Reshaping a minibinder for the strand surface of an Hsp20-type chaperone

The chemical problem here is a patch that is greasy and charged at once. The target is an Hsp20-type molecular chaperone from Salinarchaeum sp. Harcht-Bsk1, and the site lies mostly on its β-strands. L56 and V83 offer oily surface, but E47, R49, D51, E81 and R82 sit among them, so a binder must bury hydrophobic side chains while giving the charged and polar groups suitable partners. Nothing here was tested at the bench: the structures and every effect on binding are a model's predictions.

Target sequence: MGQPSGIDEPTAAGQPSVVVPPIDVYETADEVLIHVDTPGFEEDEIELRADEQTLLVTAVREQEPEEGRSPLLLERPTHLERVVQIPPGADVEGAKATHDDGVCTVTIPKTESRRRRTIAFQ

The starting binder is a 92-residue minibinder that lays four strands over this site, backed by helices.

Starting binder sequence: MRLEPYLLEQQGQFYMMPRLVDEKGRIVAFMLLRIDADVEFSEEQFDEAFERALVVSDAKLSEEEVRRLFEEHREELREMYRRFVAEARARR

Backbone model:
């Protein structure tokens, strides 16, 4: 089994389950773009931590109160954890993030020395 | 509080992500330590990974408080890291 041991199964008691969200990583001439699926999580429930090589995305939310409800099945995750490798040449200090339609987008600019240049003959 | 060990592999990269769990079973904090599966364990590698680790907690703790809590468990974390380095190398 090649699966990481970090994916938790839901518990019968409604304990938080930890899920690894899917991502996309793109690189353009000027930046690195990282999309992370965070459906059902609000912006203030998502934390982004990074260093030069790694972006750590976590999201935590509360289950709704159980008053008047008996849970029969709780499969929606309450805790997301994803590690993303950052390509070299990204300036993490300049990173920005947005959250829209259940997707967290992290935009990391490239250092100016990595931008393309046209070399002209003199 | 107790540590729950956790070896993570994502996109061919290995990490140790120990979780600090309270008496009610809630995850209070966790940290992310990089594992270099290309080399054998050394104390220096653990020390560097620990110092550079990213930390996350629930909303009630500061980063300083989280790092202090993990520092209290440093010896246990070192032994977990040693074991997980060996495991990551075997999986590679």
């Amino acid at each position: 089994m090649g699966q990481p041991s970090g994916i938790d199964e839901p518990t019968a008691a409604g304990q938080p389950s930890v899920v690894v969200p899917p991502i996309d990583v793109y690189e353009t001439a000027d930046e690195v773009l990282i999309h992370v699926d965070t459906p059902g999580f609000e912006e203030d429930e998502i934390e982004l931590r990074a260093d030069e090589q790694t972006l750590l995305v976590t999201a935590v939310r509360e289950q709704e109160p159980e008053e008047g409800r008996s849970p029969l099945l709780l499969e929606r995750p309450t805790h997301l954890e994803r590690v993303v490798q950052i390509p070299p040449g990204a300036d993490v200090e300049g990173a920005k993030a947005t959250h829209d339609d259940g997707v967290c987008t992290v935009t990391i600019p490239k250092t100016e020395s990595r931008r393309r240049r046209t070399i002209a003959f003199q | 509080m107790r540590l729950e060990p956790y070896l993570l592999e994502q996109q061919g990269q290995f990490y140790m992500m120990p979780r600090l769990v309270d008496e009610k079973g809630r995850i209070v904090a966790f940290m992310l330590l990089r594992i270099d599966a290309d080399v054998e364990f050394s104390e220096e590698q653990f020390d560097e990974a620990f110092e550079r680790a990213l930390v996350v907690s629930d909303a009630k703790l500061s980063e300083e408080e989280v790092r202090r809590l993990f520092e209290e468990h440093r010896e246990e974390l070192r032994e977990m890291y040693r074991r997980f380095v060996a495991e990551a190398r075997a999986r590679r």

In its modelled complex, the binder's L8, Y15 and L32 contact the target's V83, while L54 and V56 cover the strand around the target's L56. R19 and R34 form salt bridges with the target's E81 and D51. Both chains use some of the same numbers, so watch whose residue is meant. Each mutant below is compared with the reference, the best design so far.

The first mutant carries Q11F and L54I. Its predicted binding is far weaker, so the reference stays as it is. In the reference, Q11, in a loop, uses its backbone to hydrogen-bond the target's Q85, and L54, on strand 4, rests against the target's R49, A50 and L56. The model finds no reliable placement for the mutant, so its contacts cannot explain the loss or divide the blame.

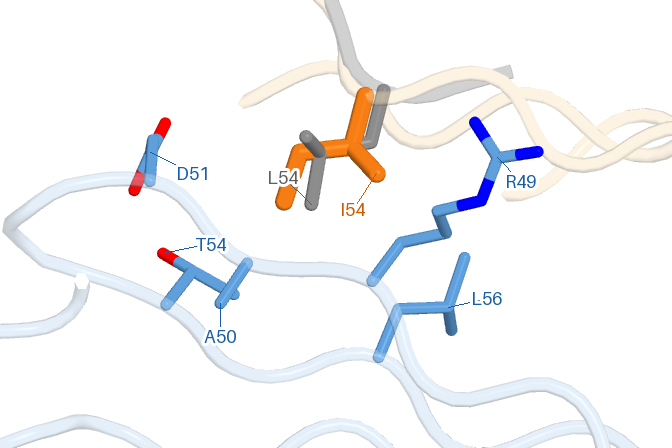
L54I, with the old side chain gray, the new one orange and the target's R49, A50, D51, T54 and L56 in blue. Here and below, any dashes link polar atoms that lie close in one sampled model; the text follows the consensus of the predictions, so the two can differ.

The second mutant carries F30Y and V56I. The modelled interaction gets stronger, and both changes join the reference. On strand 3, F30 touches the target's T58, H79 and E81; Y30 gives up H79 but adds a hydrogen bond to E81. On strand 4, I56 keeps V56's contacts with the target's E47, L56 and T58 and adds R49. A hydroxyl for E81 and a slightly larger oily side chain plausibly both help, though they were not tried apart.

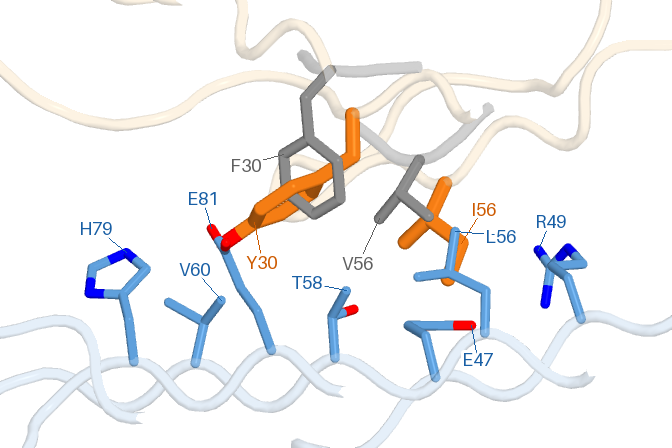
V56I and F30Y, with the target's E47, R49, L56, T58, V60, H79 and E81.

Next come Q13S and L54F. By the model, this mutant is less likely to bind, and the reference is kept. On strand 2, Q13 only grazes the target's Q85, whereas S13 hydrogen-bonds to it. F54 still covers the target's R49, A50 and T54, and adds D51 and L56. The local contacts therefore don't explain the loss, but the whole binder shifts, and Y30 trades T58 for H79. Perhaps the bulkier ring at 54 disturbs the fit.

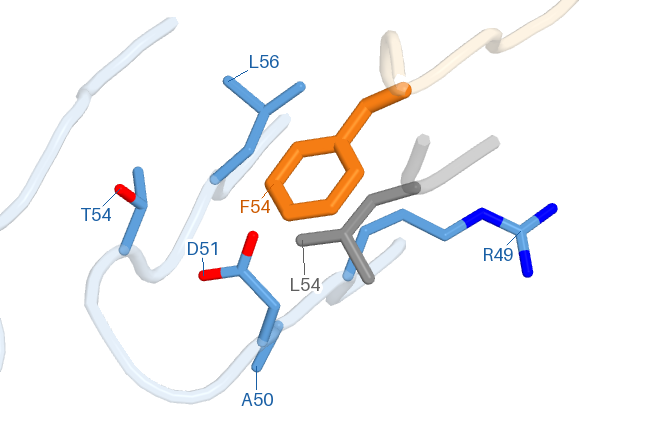
L54F, with the target's R49, A50, D51, T54 and L56.

The following mutant has Q13E and P18A, both on strand 2. It is expected to enhance affinity, and both changes are carried forward. E13 makes fuller contact with the target's Q85 than Q13 did. Residue 18 has no steady contact with the target before or after, so any effect of P18A would have to be indirect. The pair leaves the credit unassigned.

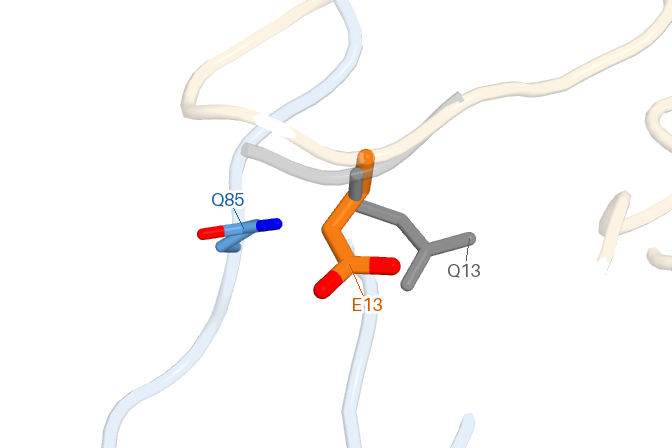
Q13E, with the target's Q85.

Another mutant brings R19Q and R91K. Predicted binding is weaker, and the reference does not change. R19, on strand 2, lies along the target's E81 and forms a salt bridge with it; Q19 keeps only a hydrogen bond. Glutamine is neutral, so losing the charge pairing is a likely reason. R91, on helix 2, touches nothing on the target in either form.

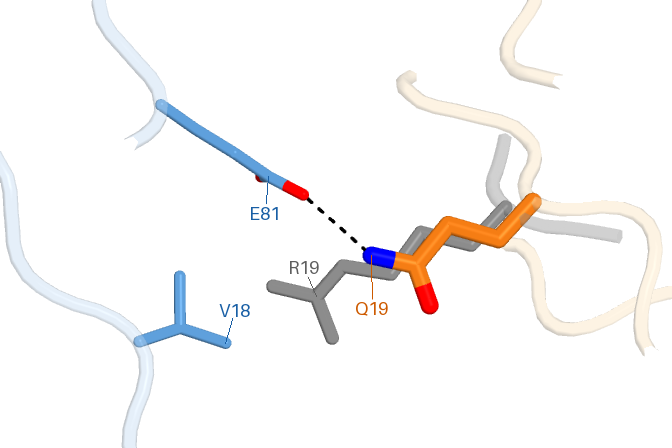
R19Q, with the target's V18 and E81.

Two neighbors on strand 4 change next: L54H and I56Y. The mutant is much less likely to bind, by the model, and is set aside. L54 had covered the target's R49, A50, D51, T54 and L56, and I56 its E47, R49, L56 and T58. In the mutant the binder sits differently: H54 meets V20, while Y56 meets V20, R82 and V83 and hydrogen-bonds to the backbone of E81. Swapping two oily side chains for more polar ones probably costs the original seating.

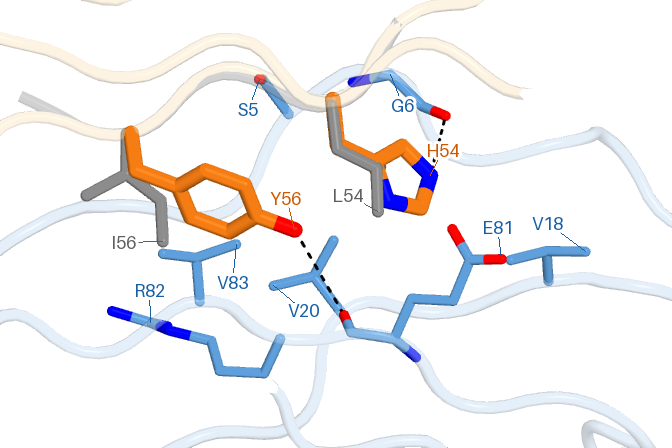
I56Y and L54H, with the old binder laid onto the new pose, and the target's S5, G6, V18, V20, E81, R82 and V83.

The next mutant has Q11N and Y30R. Predicted binding is about level with the reference, which therefore stays. N11 hydrogen-bonds to the target's Q85, where Q11 merely lay against it. R30 still touches T58 and E81, but a salt bridge to E81 replaces tyrosine's hydrogen bond. Positive charge suits this acidic residue, which may be why arginine is tolerated.

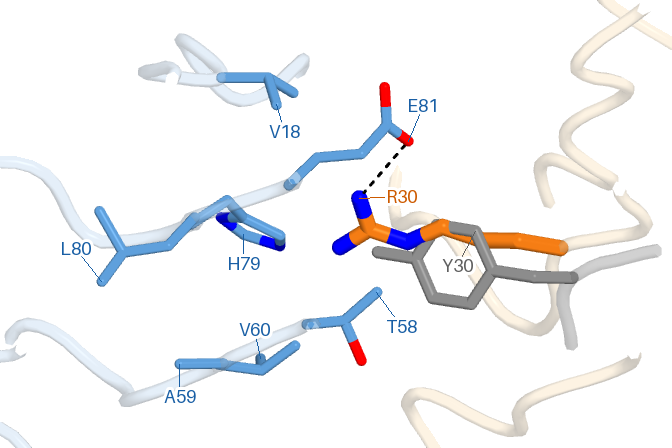
Y30R, with the target's V18, T58, A59, V60, H79, L80 and E81.

L54Y and I56V come together in the mutant after that. It is expected to reduce affinity severely, and neither change is kept. Y54 gains hydrogen bonds to the target's D51 and to the backbones of D51 and T54, but loses R49. V56 retains E47 alone, having lost R49, L56 and T58. The smaller valine probably covers less surface, and the new polar contacts evidently do not compensate.

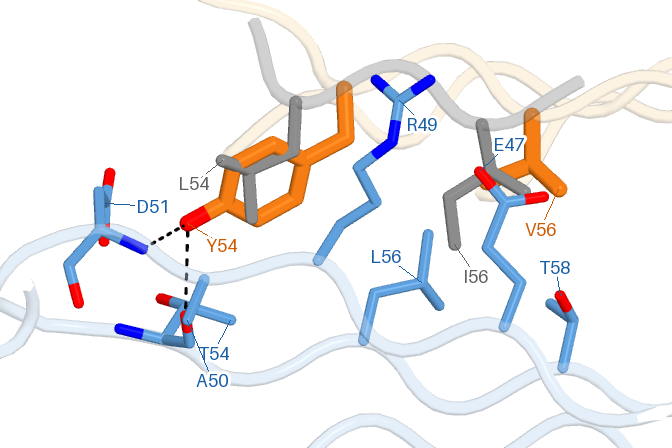
L54Y and I56V, with the target's E47, R49, A50, D51, T54, L56 and T58.

Now M17A on strand 2 is paired with E87V on helix 2. The modelled interaction gets weaker, so the reference holds. M17 makes light contact with the target's L56, E81 and V83; A17 reaches none of them, as expected of so small a side chain. Position 87 has no steady contact with the target either way. Y15 also loses the target's T54, and L54 loses R49.

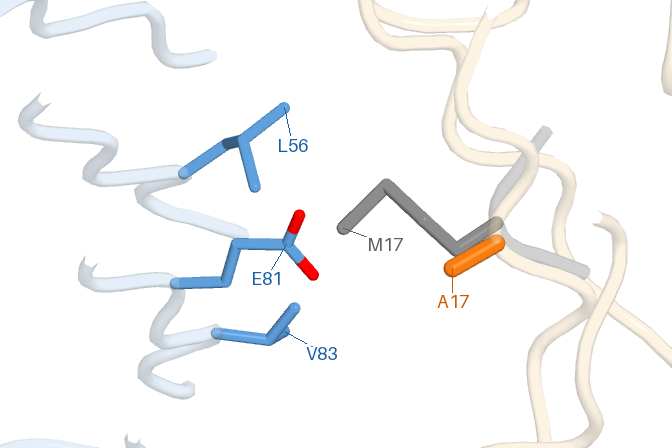
M17A, with the target's L56, E81 and V83.

E13M and R91M make up the next mutant. The model sees essentially no change in binding, and the reference remains. M13 contacts the target's Q85 much as E13 did, so a negative charge does not seem essential here. R91 stays clear of the target before and after its change.

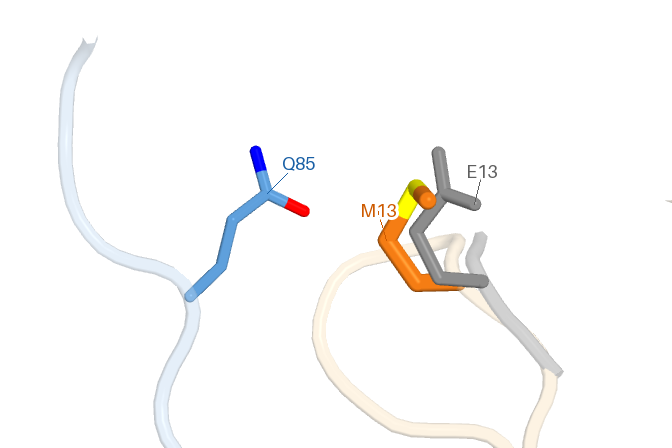
E13M, with the target's Q85.

The next pair is E13Q and L32I. Predicted binding is weaker, and the pair is dropped. Q13 returns to a glancing contact with the target's Q85. On strand 3, L32 spans the target's L56 and V83, but I32 keeps only V83. Isoleucine is as oily as leucine but branches differently, so shape may matter here; the mutant cannot separate this from the change at 13.

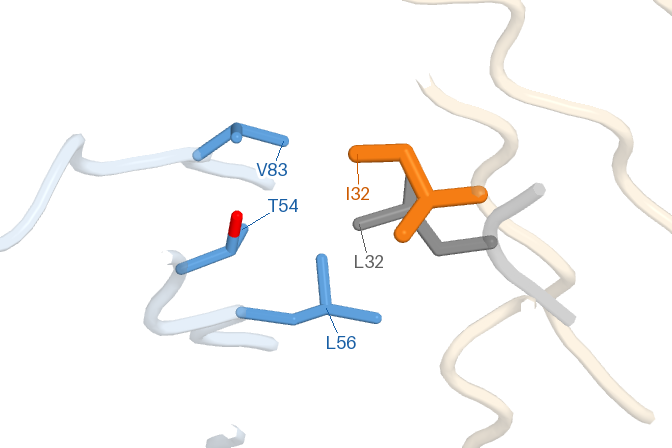
L32I, with the target's T54, L56 and V83.

E13A and D58F follow. This mutant is more likely to bind, by the model, and both changes enter the reference. A13 still contacts the target's Q85. D58, in a loop, touches nothing on the target, whereas F58 lies against E47, T58, A59 and V60. The large aromatic ring plausibly buries new surface. Elsewhere, Y15 gains a hydrogen bond to the target's T54, and Q11 gains one to the backbone of Q85.

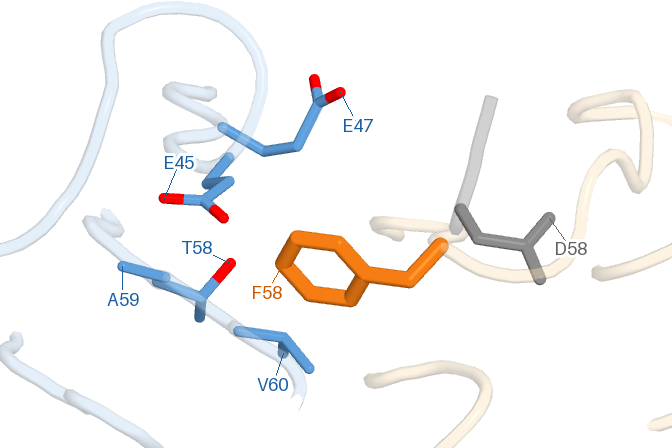
D58F, with the target's E45, E47, T58, A59 and V60.

The mutant with Y6L and Y30H is next. It is expected to reduce affinity, so the reference stands. On strand 1, Y6 touches the target's Q3 and P4 and hydrogen-bonds to E81; L6 makes no steady contact. H30 keeps all of Y30's partners, including the hydrogen bond to E81. The clearer loss is at position 6, where leucine lacks both ring and hydroxyl. L8's contact with V83 and the backbone hydrogen bonds from Q10 and Q11 to Q85 also vanish.

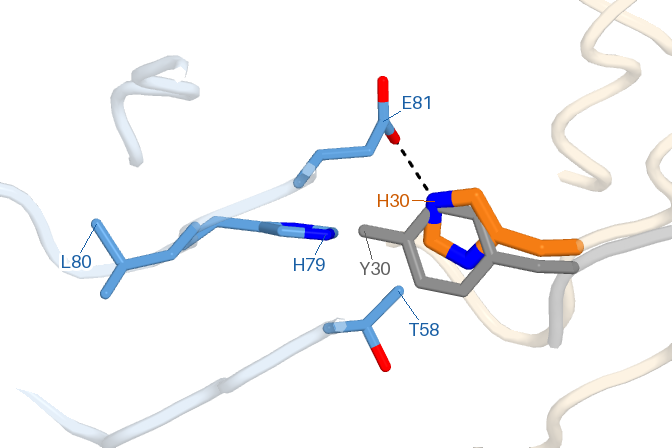
Y30H, with the target's T58, H79, L80 and E81.

Two strand 1 changes come next, Y6K and Q10H. The modelled interaction gets weaker, and neither is adopted. K6, like L6, finds no steady partner on the target. Q10 had hydrogen-bonded to R82, touched V83 and used its backbone to bond Q85; H10 keeps only V83. Losing those polar links may well contribute, but two positions fail at once.

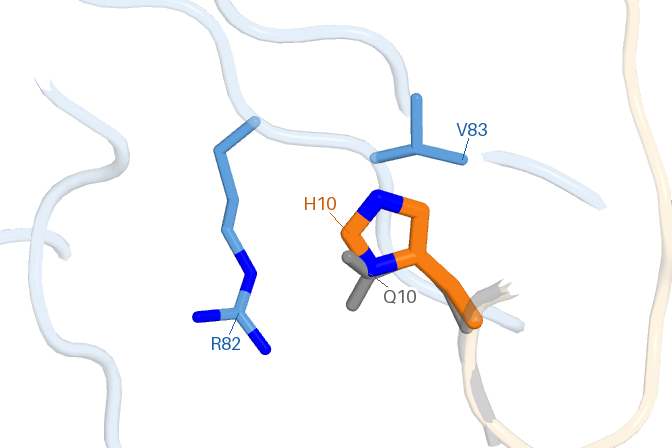
Q10H, with the target's R82 and V83.

Q11S and L54Y form the next mutant. Predicted binding is far weaker, and the reference is unchanged. Q11 had made hydrogen bonds to the target's Q85 through both its backbone and its side chain; S11 just brushes that residue. Y54 again bonds to D51, side chain and backbone, and again loses R49. As before, the added polar contacts seem a poor exchange for leucine's fit.

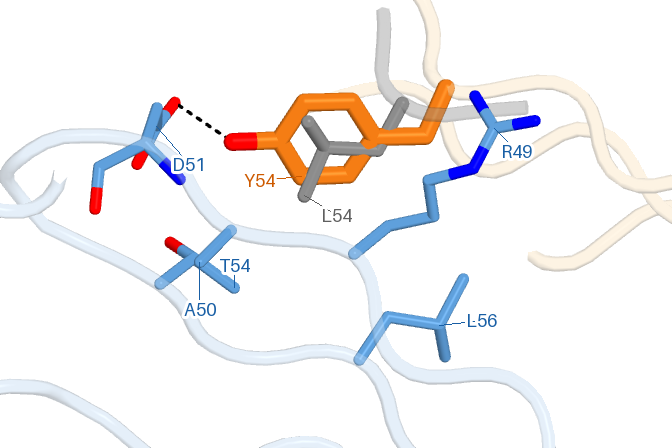
L54Y, with the target's R49, A50, D51, T54 and L56.

Q11H and Y15M share the next mutant. By the model it is less likely to bind, and the reference is retained. H11 loses every steady contact with the target's Q85. On strand 2, Y15 hydrogen-bonds to the target's T54 and lies against T54 and V83, while M15 keeps only V83. Methionine has no hydroxyl to replace that bond, a plausible part of the loss.

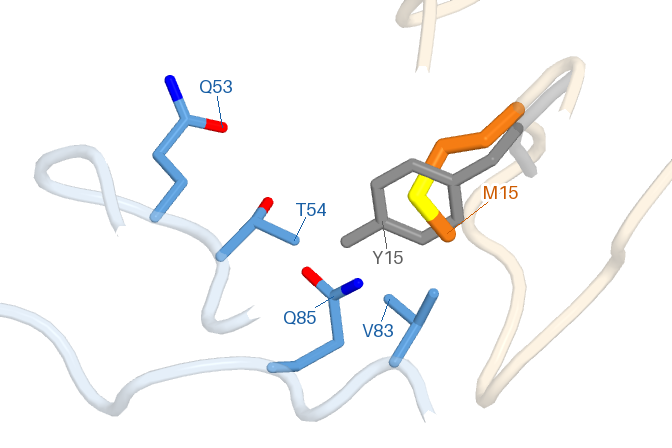
Y15M, with the target's Q53, T54, V83 and Q85.

That was the last mutant. The overall best is the reference carrying Q13A, P18A, F30Y, V56I and D58F, and its predicted binding is far stronger than the starting design's.

Final binder sequence: MRLEPYLLEQQGAFYMMARLVDEKGRIVAYMLLRIDADVEFSEEQFDEAFERALVISFAKLSEEEVRRLFEEHREELREMYRRFVAEARARR

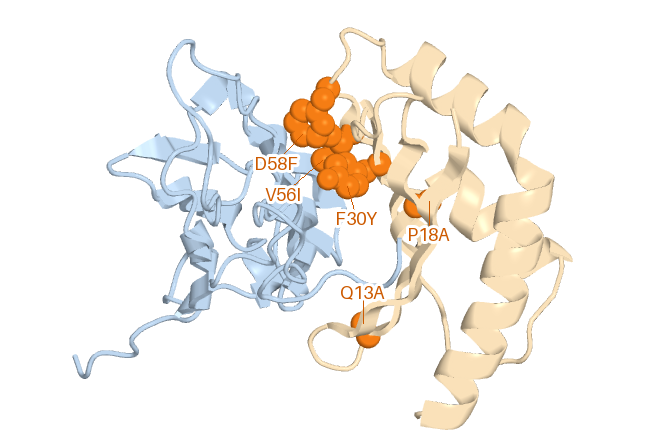
The whole final complex, with the target pale blue, the binder pale orange and the side chains that differ from the start as orange spheres.

What does this target want from a binder? Above all, the predictions favor an oily, well-fitted strand 4. Leucine at 54 outlasts isoleucine, phenylalanine, histidine and tyrosine, though each arrived with another change. Isoleucine at 56 is favored over valine and tyrosine, with the same caution. Leucine at 32 and methionine at 17 appear to help cover the target's L56, and an aromatic ring at 58 reaches surface that aspartate leaves bare.

Around the target's E81, the predictions favor side chains that answer its negative charge: arginine at 19, and tyrosine at 30, where arginine does about as well. Tyrosine at 6 also reaches E81, and both replacements lose all steady contact. At the other edge, Q10 and Q11 link to R82, V83 and Q85. Asparagine is tolerated at 11 in the one pairing tried, while phenylalanine, serine and histidine all appear in weaker mutants. Tyrosine at 15 suits the target's T54 and V83. Position 13 is more forgiving: alanine, glutamate and methionine all keep contact with Q85.

What to avoid is trading buried oily contact on strand 4 for extra hydrogen bonds, removing the charge at 19, or shrinking side chains that reach the target. Since every mutant changed two positions, these remain leanings of the model, best tested one change at a time.